Engineer: The target is the head-tail connector protein from an unclassified Wolbachia, possibly one domain of it: MSIRSTSPRISVQRKSKPESFPVTLEEVKSFLRIENDQDDKLISDLIFMATDYAEWHMEKSLVKQTWQVSYEDYVPRRIYLSYGPVSKIVLATAMMSKNQEKSTLKYYFSDVGGYVEFFNCLNAIRVDVVYEAGYDNVPEQIKLGIMCNSSDLI

The starting design is an 84-residue minibinder: DNPFKLLNQVMPIIIMVLKGFSNDDIKKEFKEFIEYIFEDIGESSDSKEYQSFIKKLKKLTTSTEFLKFLKELLIYHFNKAKNQ

Folding the sequences together gives this model.
């Protein structure tokens, strides 16, 4: 006998790689006065990977990027959005049954509260919310902390 | 827990490679980083994976090789950390 879950199955995923970093390779090279272009792609990948770890650990987006949260099995009326600060909702959809296409949901978005709230009781098997989160400009203290922690090697 | 701890470990290695530090100095810093990531994920330094990384580190000589190895270590660490 299988035991059916009585709580939502929740997943959060990045929809696309961010187009910027909190500290770019060009900023690092300028700070260190390095003009060599060898391995630029590899170094940029390393900076992204370390930034991604920090974002995962904090559950915060350091730069503007797009996320999707998905709820299955149980869909609450209010869904809190991770990886804030959240700036806007791109799309909210529901799947009412396995054989039907997704339909667009009406919602209330609270940017202060970091959530969406649906007007109707949902009888959906799945809800997806696509949203944009991250700072418009990386907080300077975060950027300086990363750069200054590295400066003693110069 | 400091969310920037990994970035703070990675950036010095990148800087040492970019500034042309000696291979011995870079390898010493790499050994400390390998020890950090295995401690962070709760795995023994007796593991086959740990010994494999140490063996590979001994063979590295070029800046490109060091940076590729750093990427390999980060991939390993993230796979272990996110699955805990």
């Amino acid at each position: 006998m299988s035991i059916r879950s009585t709580s939502p199955r929740i997943s959060v995923q990045r929809k696309s790689k961010p187009e910027s970093f909190p500290v770019t390779l060009e900023e690092v090279k300028s700070f260190l006065r390095i003009e060599n272009d060898q391995d630029d792609k590899l170094i940029s990948d390393l900076i992204f990977m370390a930034t991604d770890y920090a974002e995962w650990h904090m559950e915060k987006s350091l730069v503007k990027q797009t996320w999707q949260v998905s709820y299955e099995d149980y869909v609450p009326r209010r869904i809190y959005l991770s990886y804030g600060p959240v700036s806007k909702i791109v799309l909210a959809t529901a799947m009412m049954s396995k054989n039907q296409e997704k339909s667009t949901l009406k919602y209330y978005f609270s940017d202060v509260g970091g959530y969406v709230e649906f007007f109707n009781c949902l009888n959906a098997i799945r809800v997806d919310v696509v949203y944009e989160a991250g700072y418009d400009n990386v907080p300077e203290q975060i950027k300086l902390g990363i750069m200054c922690n590295s400066s003693d090697l110069i | 827990d400091n969310p920037f701890k990994l970035l703070n470990q990675v950036m010095p290695i990148i800087i040492m490679v970019l500034k042309g530090f000696s291979n011995d100095d870079i390898k010493k810093e790499f050994k400390e980083f390998i020890e950090y990531i295995f401690e962070d994920i709760g795995e023994s330094s007796d593991s086959k994976e740990y010994q494999s990384f140490i063996k590979k580190l001994k063979k590295l000589t070029t800046s490109t090789e060091f940076l590729k190895f750093l990427k390999e270590l980060l991939i390993y660490h993230f796979n272990k950390a996110k699955n805990q």

All structures and binding outcomes here are computed predictions, not measurements.

How does the binder change N8Q fare?

Analyst: It ranks about the same as the starting design, which remains the template. The asparagine hydrogen-bonds to target N149, while the longer glutamine lies against target I142 and I146. The pose also shifts, and binder F4 leaves target A54 and M58, so gains and losses may cancel.

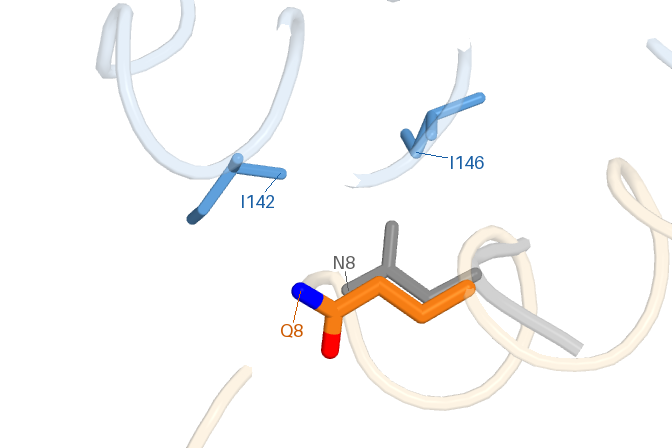
N8Q near target I142 and I146, with the old binder laid onto the new pose, the old side chain gray, the new one orange and target residues blue. Dashes in these pictures mark polar contacts in a single prediction; the text follows the consensus of the predictions, so the two can differ.

Engineer: What about P3S with P12L?

Analyst: This candidate ranks better and becomes the template. In the binder's opening loop, S3 keeps proline's contacts with target H57 and M58 and adds a hydrogen bond to H57. Binder position 12 meets target L153 either way, but removing proline may steady helix 1. Neither change can be credited alone.

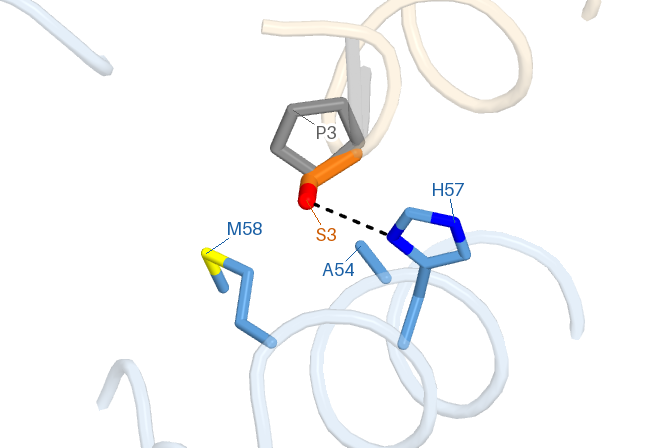
P3S beside target A54, H57 and M58.

Engineer: And L12A?

Analyst: The ranking holds level, and L12 stays. Alanine only grazes target S150 and L153, whereas leucine rests against L153. That suggests the previous gain owes little to leucine's bulk.

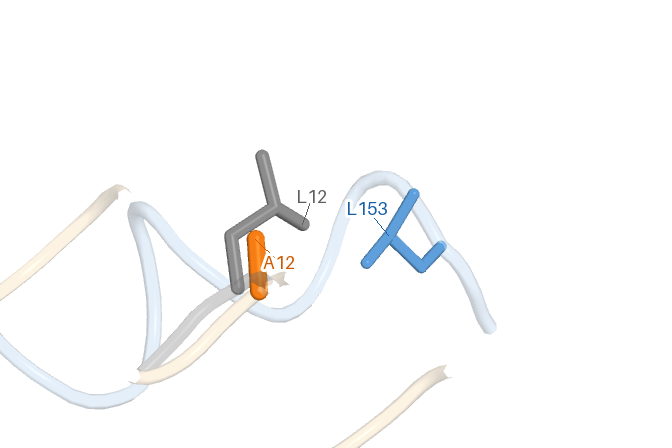
L12A beside target L153.

Engineer: What happens with I14Y and K68M?

Analyst: Together they rank far worse, and both are dropped. In the template, binder I14 sits against target I43 and L46, while binder K68 just brushes target L42. The candidate cannot be placed reliably on the target. Tyrosine may be too large for that hydrophobic spot, though its effect is not isolated.

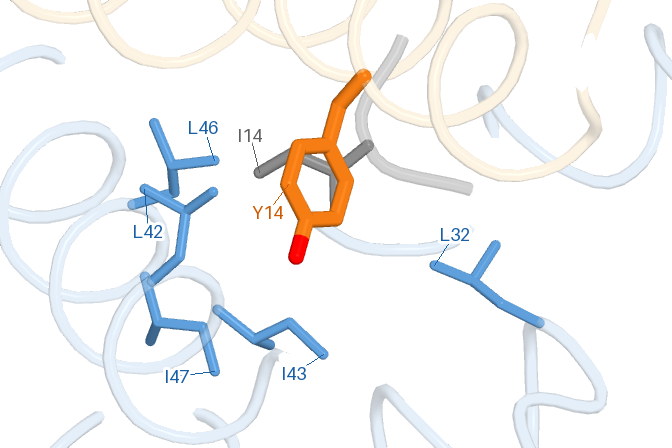
I14Y among target L32, L42, I43, L46 and I47.

Engineer: How about L6V with K59N?

Analyst: The pair ranks better and is carried forward. The smaller V6 keeps target Y53 but gives up A50, while binder F4 gains target A54 and binder V10 gains target L46. Helix 1 may be settling more comfortably. Position 59, in binder helix 3, has no lasting target contact before or after, but an indirect contribution remains possible.

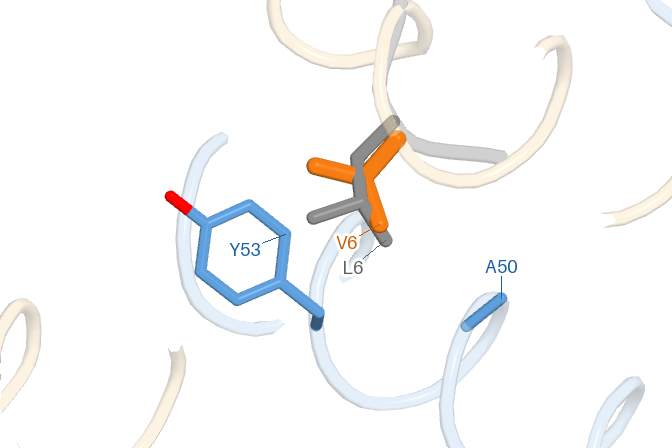
L6V beside target A50 and Y53.

Engineer: What does F4H do?

Analyst: It ranks worse, so F4 stays. Phenylalanine fits among target A54, M58, L62 and I142, whereas histidine only skims I142. Binder S3 also loses its hydrogen bond to target H57. A smaller, more polar ring probably suits this nonpolar patch poorly.

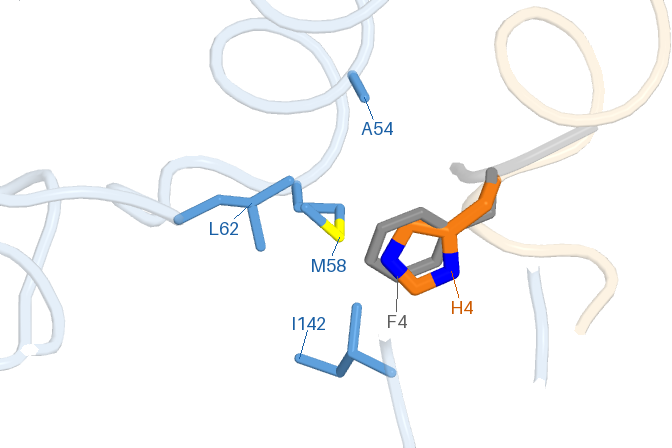
F4H among target A54, M58, L62 and I142.

Engineer: And N8Q on the current template?

Analyst: Here it ranks better and joins the template. Asparagine leans on target N149, while glutamine hydrogen-bonds to the backbone of target G145 and contacts I146. Binder L7 also gains target T51, and binder M11 gains target M147. The extra methylene seems to bring the amide within reach of the backbone. The same change makes no such bond in the starting design, so its value apparently depends on the surrounding sequence.

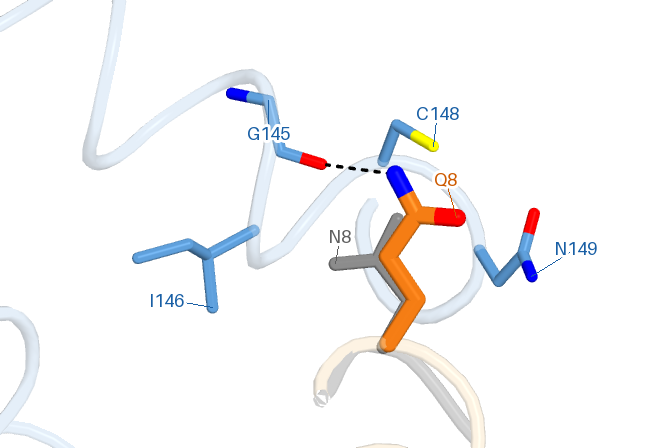
N8Q near target G145, I146, C148 and N149.

Engineer: What about Q8M?

Analyst: That ranks far worse, and Q8 is kept. Methionine has similar length but no amide for the bond to target G145, and it finds no stable contact. The binder also loses its contacts from L7 to target T51 and from M11 to target M147. Length alone appears insufficient.

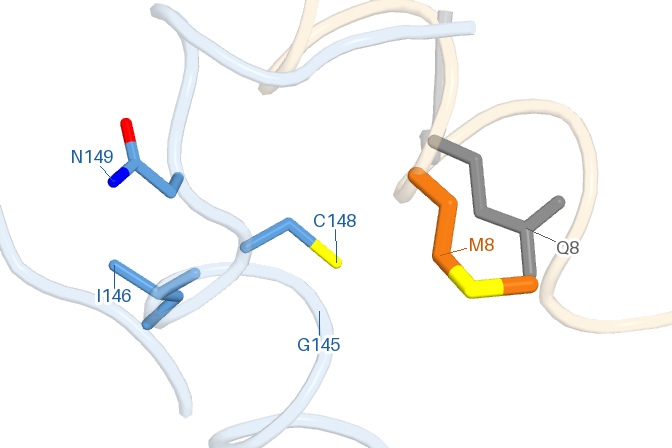
Q8M near target G145, I146, C148 and N149.

Engineer: How do M11P and I14M fare together?

Analyst: They rank far worse, and neither is adopted. Binder position 11 trades target I47 and M147 for I146, while position 14 keeps target L46 but loses I43. A proline within helix 1 probably distorts it, although I14M may share the blame.

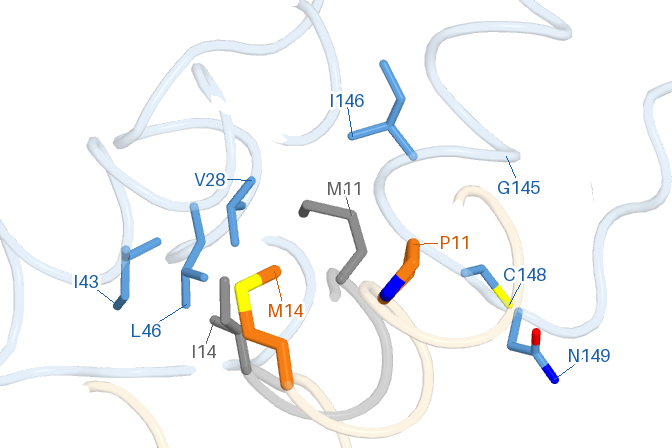
M11P and I14M, with target residues including I43, L46 and I146.

Engineer: And K68E?

Analyst: There is no real difference in rank, so the template stands. Either side chain on binder helix 4 makes only glancing contact with target L42, which may be why reversing the charge matters little.

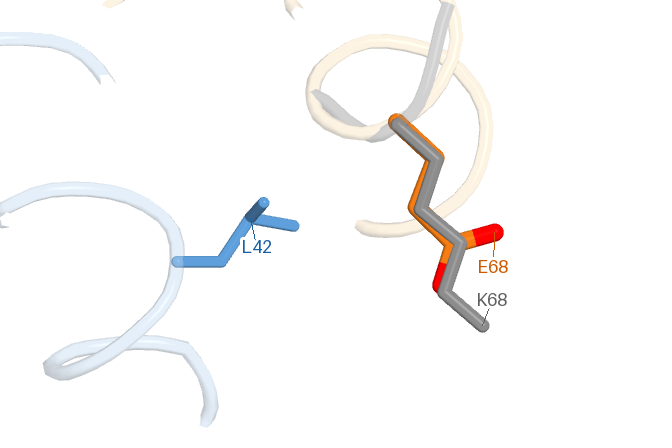
K68E beside target L42.

Engineer: What if S63R accompanies K68E?

Analyst: The candidate ranks about even and is not kept. Serine has no persistent target contact, whereas arginine forms a salt bridge with target D39 and a hydrogen bond to the backbone of Q38. Binder E68 now rests on target L42. However, binder I14 loses target L46, and binder L18 loses target I34 and I43, perhaps offsetting the polar gains.

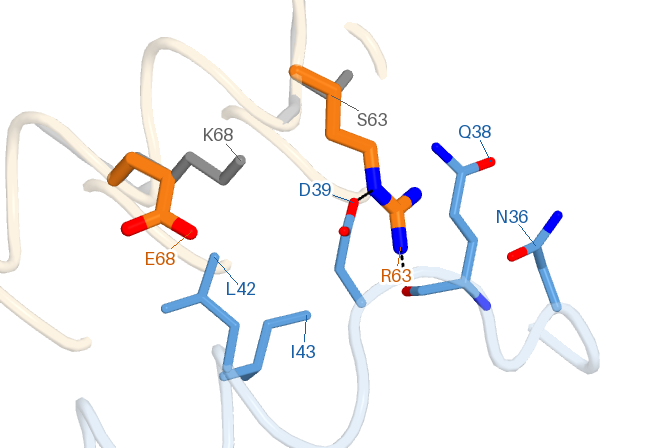
S63R and K68E, with target residues including Q38, D39 and L42.

Engineer: And K68E with H77Y?

Analyst: Again the rank is much the same, leaving the template unchanged. Tyrosine keeps histidine's contact with target Y53 and adds a hydrogen bond to it, while binder E68 and K71 settle against target L42. The contacts don't explain why this brings no gain.

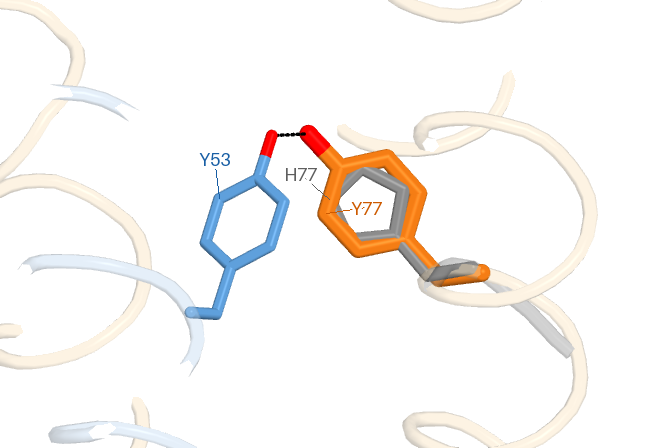
H77Y beside target Y53.

Engineer: What comes of N2S?

Analyst: It ranks alongside the template, which keeps N2. This binder loop position goes from no regular contact to a faint touch on target H57, so it probably contributes little.

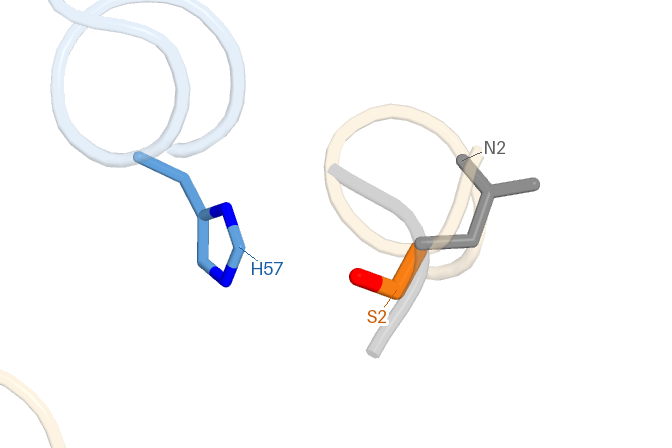
N2S near target H57.

Engineer: How about I75E?

Analyst: The ranking hardly moves, and I75 stays. Both side chains only brush target M49, suggesting a peripheral position that can accommodate a charge.

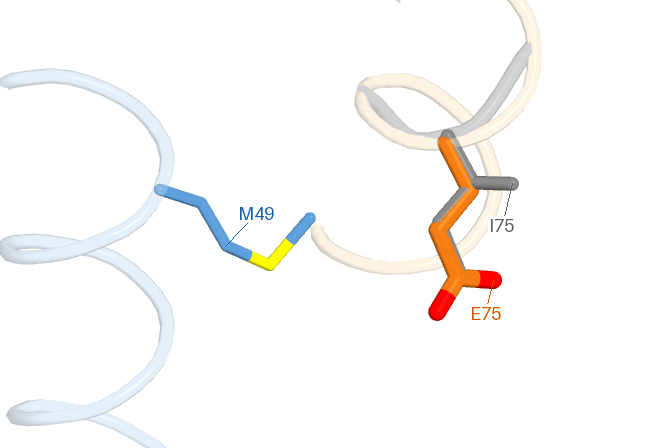
I75E near target M49.

Engineer: What does Q8A do?

Analyst: It ranks far worse and is discarded. Alanine loses the bond to target G145 and the contact with I146, and scarcely reaches target S150. As with methionine, binder L7 and M11 lose target T51 and M147, respectively. Glutamine may therefore help position this whole stretch of helix.

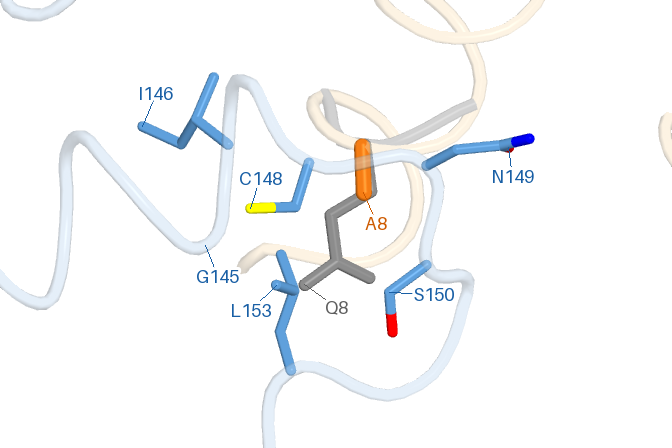
Q8A, with target residues including G145, I146 and S150.

Engineer: And F4L with L18F?

Analyst: This pair ranks far worse, so the template keeps F4 and L18. Binder F4 nestles against target M58, L62 and I146, while L4 only skims A54, M58 and I142. Binder F18 retains target L32, I34 and I43 and adds D39, but binder L7, Q8 and M11 all lose contacts. Poorer filling at position 4 would agree with F4H, though the larger ring at 18 could also displace the helix.

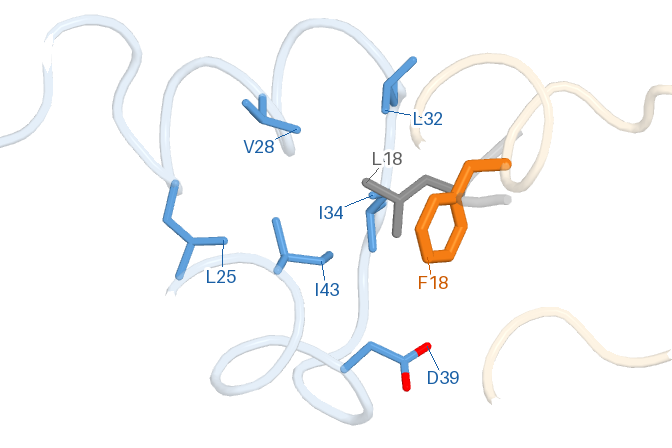
L18F, with target residues including L32, I34, D39 and I43.

Engineer: What about L12N?

Analyst: It ranks worse, and L12 remains. Leucine lies against target N149 in this template. Asparagine adds a hydrogen bond there and contacts target L153, yet binder M11 loses target M147 and binder I15 loses target V28. Since alanine is tolerated in an earlier template, asparagine's weaker helix preference is a plausible cause.

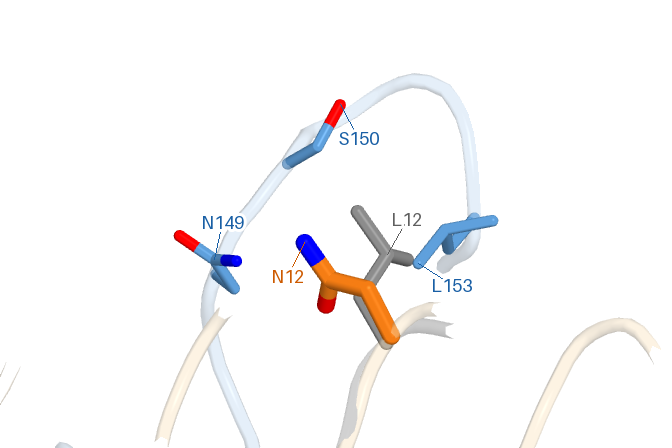
L12N beside target N149, S150 and L153.

Engineer: How do F21A and L67G fare?

Analyst: They rank far worse and are left out. In the template, binder loop residue F21 contacts target L153, and binder L67 sits among target D39, L42, I43 and L46. The candidate has no dependable placement on the target. Both changes remove hydrophobic bulk, and glycine may loosen helix 4, but their effects cannot be separated.

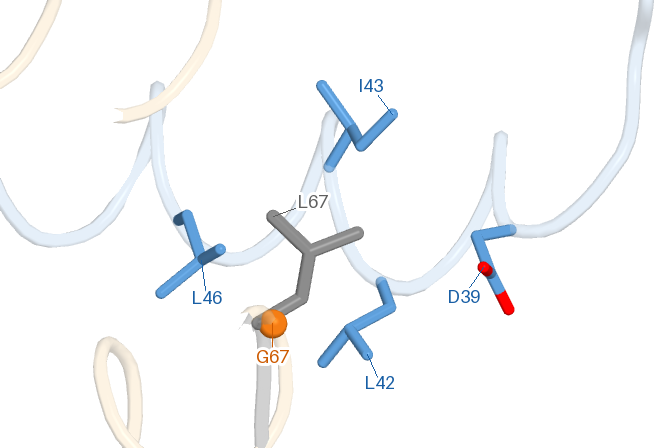
L67G near target D39, L42, I43 and L46, with the variant laid onto the earlier design's pose.

Engineer: Which design is best overall?

Analyst: The template carrying P3S, L6V, N8Q, P12L and K59N ranks far better than the start, and its predicted interface is confident. Its sequence is: DNSFKVLQQVMLIIIMVLKGFSNDDIKKEFKEFIEYIFEDIGESSDSKEYQSFIKKLKNLTTSTEFLKFLKELLIYHFNKAKNQ

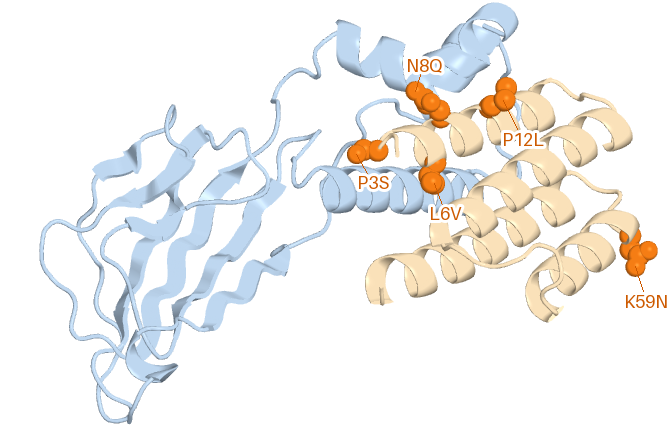
The whole final complex, with the target pale blue, the binder pale orange and side chains that differ from the start as orange spheres.

Engineer: What does this target want from a binder?

Analyst: The predictions favor a hydrophobic face built from helices 1 and 4. On helix 1, they prefer phenylalanine at position 4, against target M58, L62 and I146. Nonpolar L7, V10, M11, I14, I15 and L18 continue that face over target residues including L32, I43, L46, I47 and A50. Glutamine at binder position 8 is favored when its amide can reach the backbone of target G145. The best design also has serine at 3, bonded to target H57, a compact valine at 6 and a helix-friendly residue at 12.

On binder helix 4, L67, L70, L74 and F78 cover the target from L42 to Y53. Binder T64 hydrogen-bonds to target Q38 and D39, and binder K71 and K82 pair with target D45 and D52, although none of these positions is tested alone.

The predictions disfavor histidine at binder position 4, methionine or alanine at 8, and asparagine at 12. Paired changes also caution, less specifically, against proline within helix 1, aromatic bulk at 14 or 18, and stripping the side chains from 21 and 67. Extra polar contacts at 63 and 77 bring no predicted gain in the pairs tried, so preserving the hydrophobic fit comes first.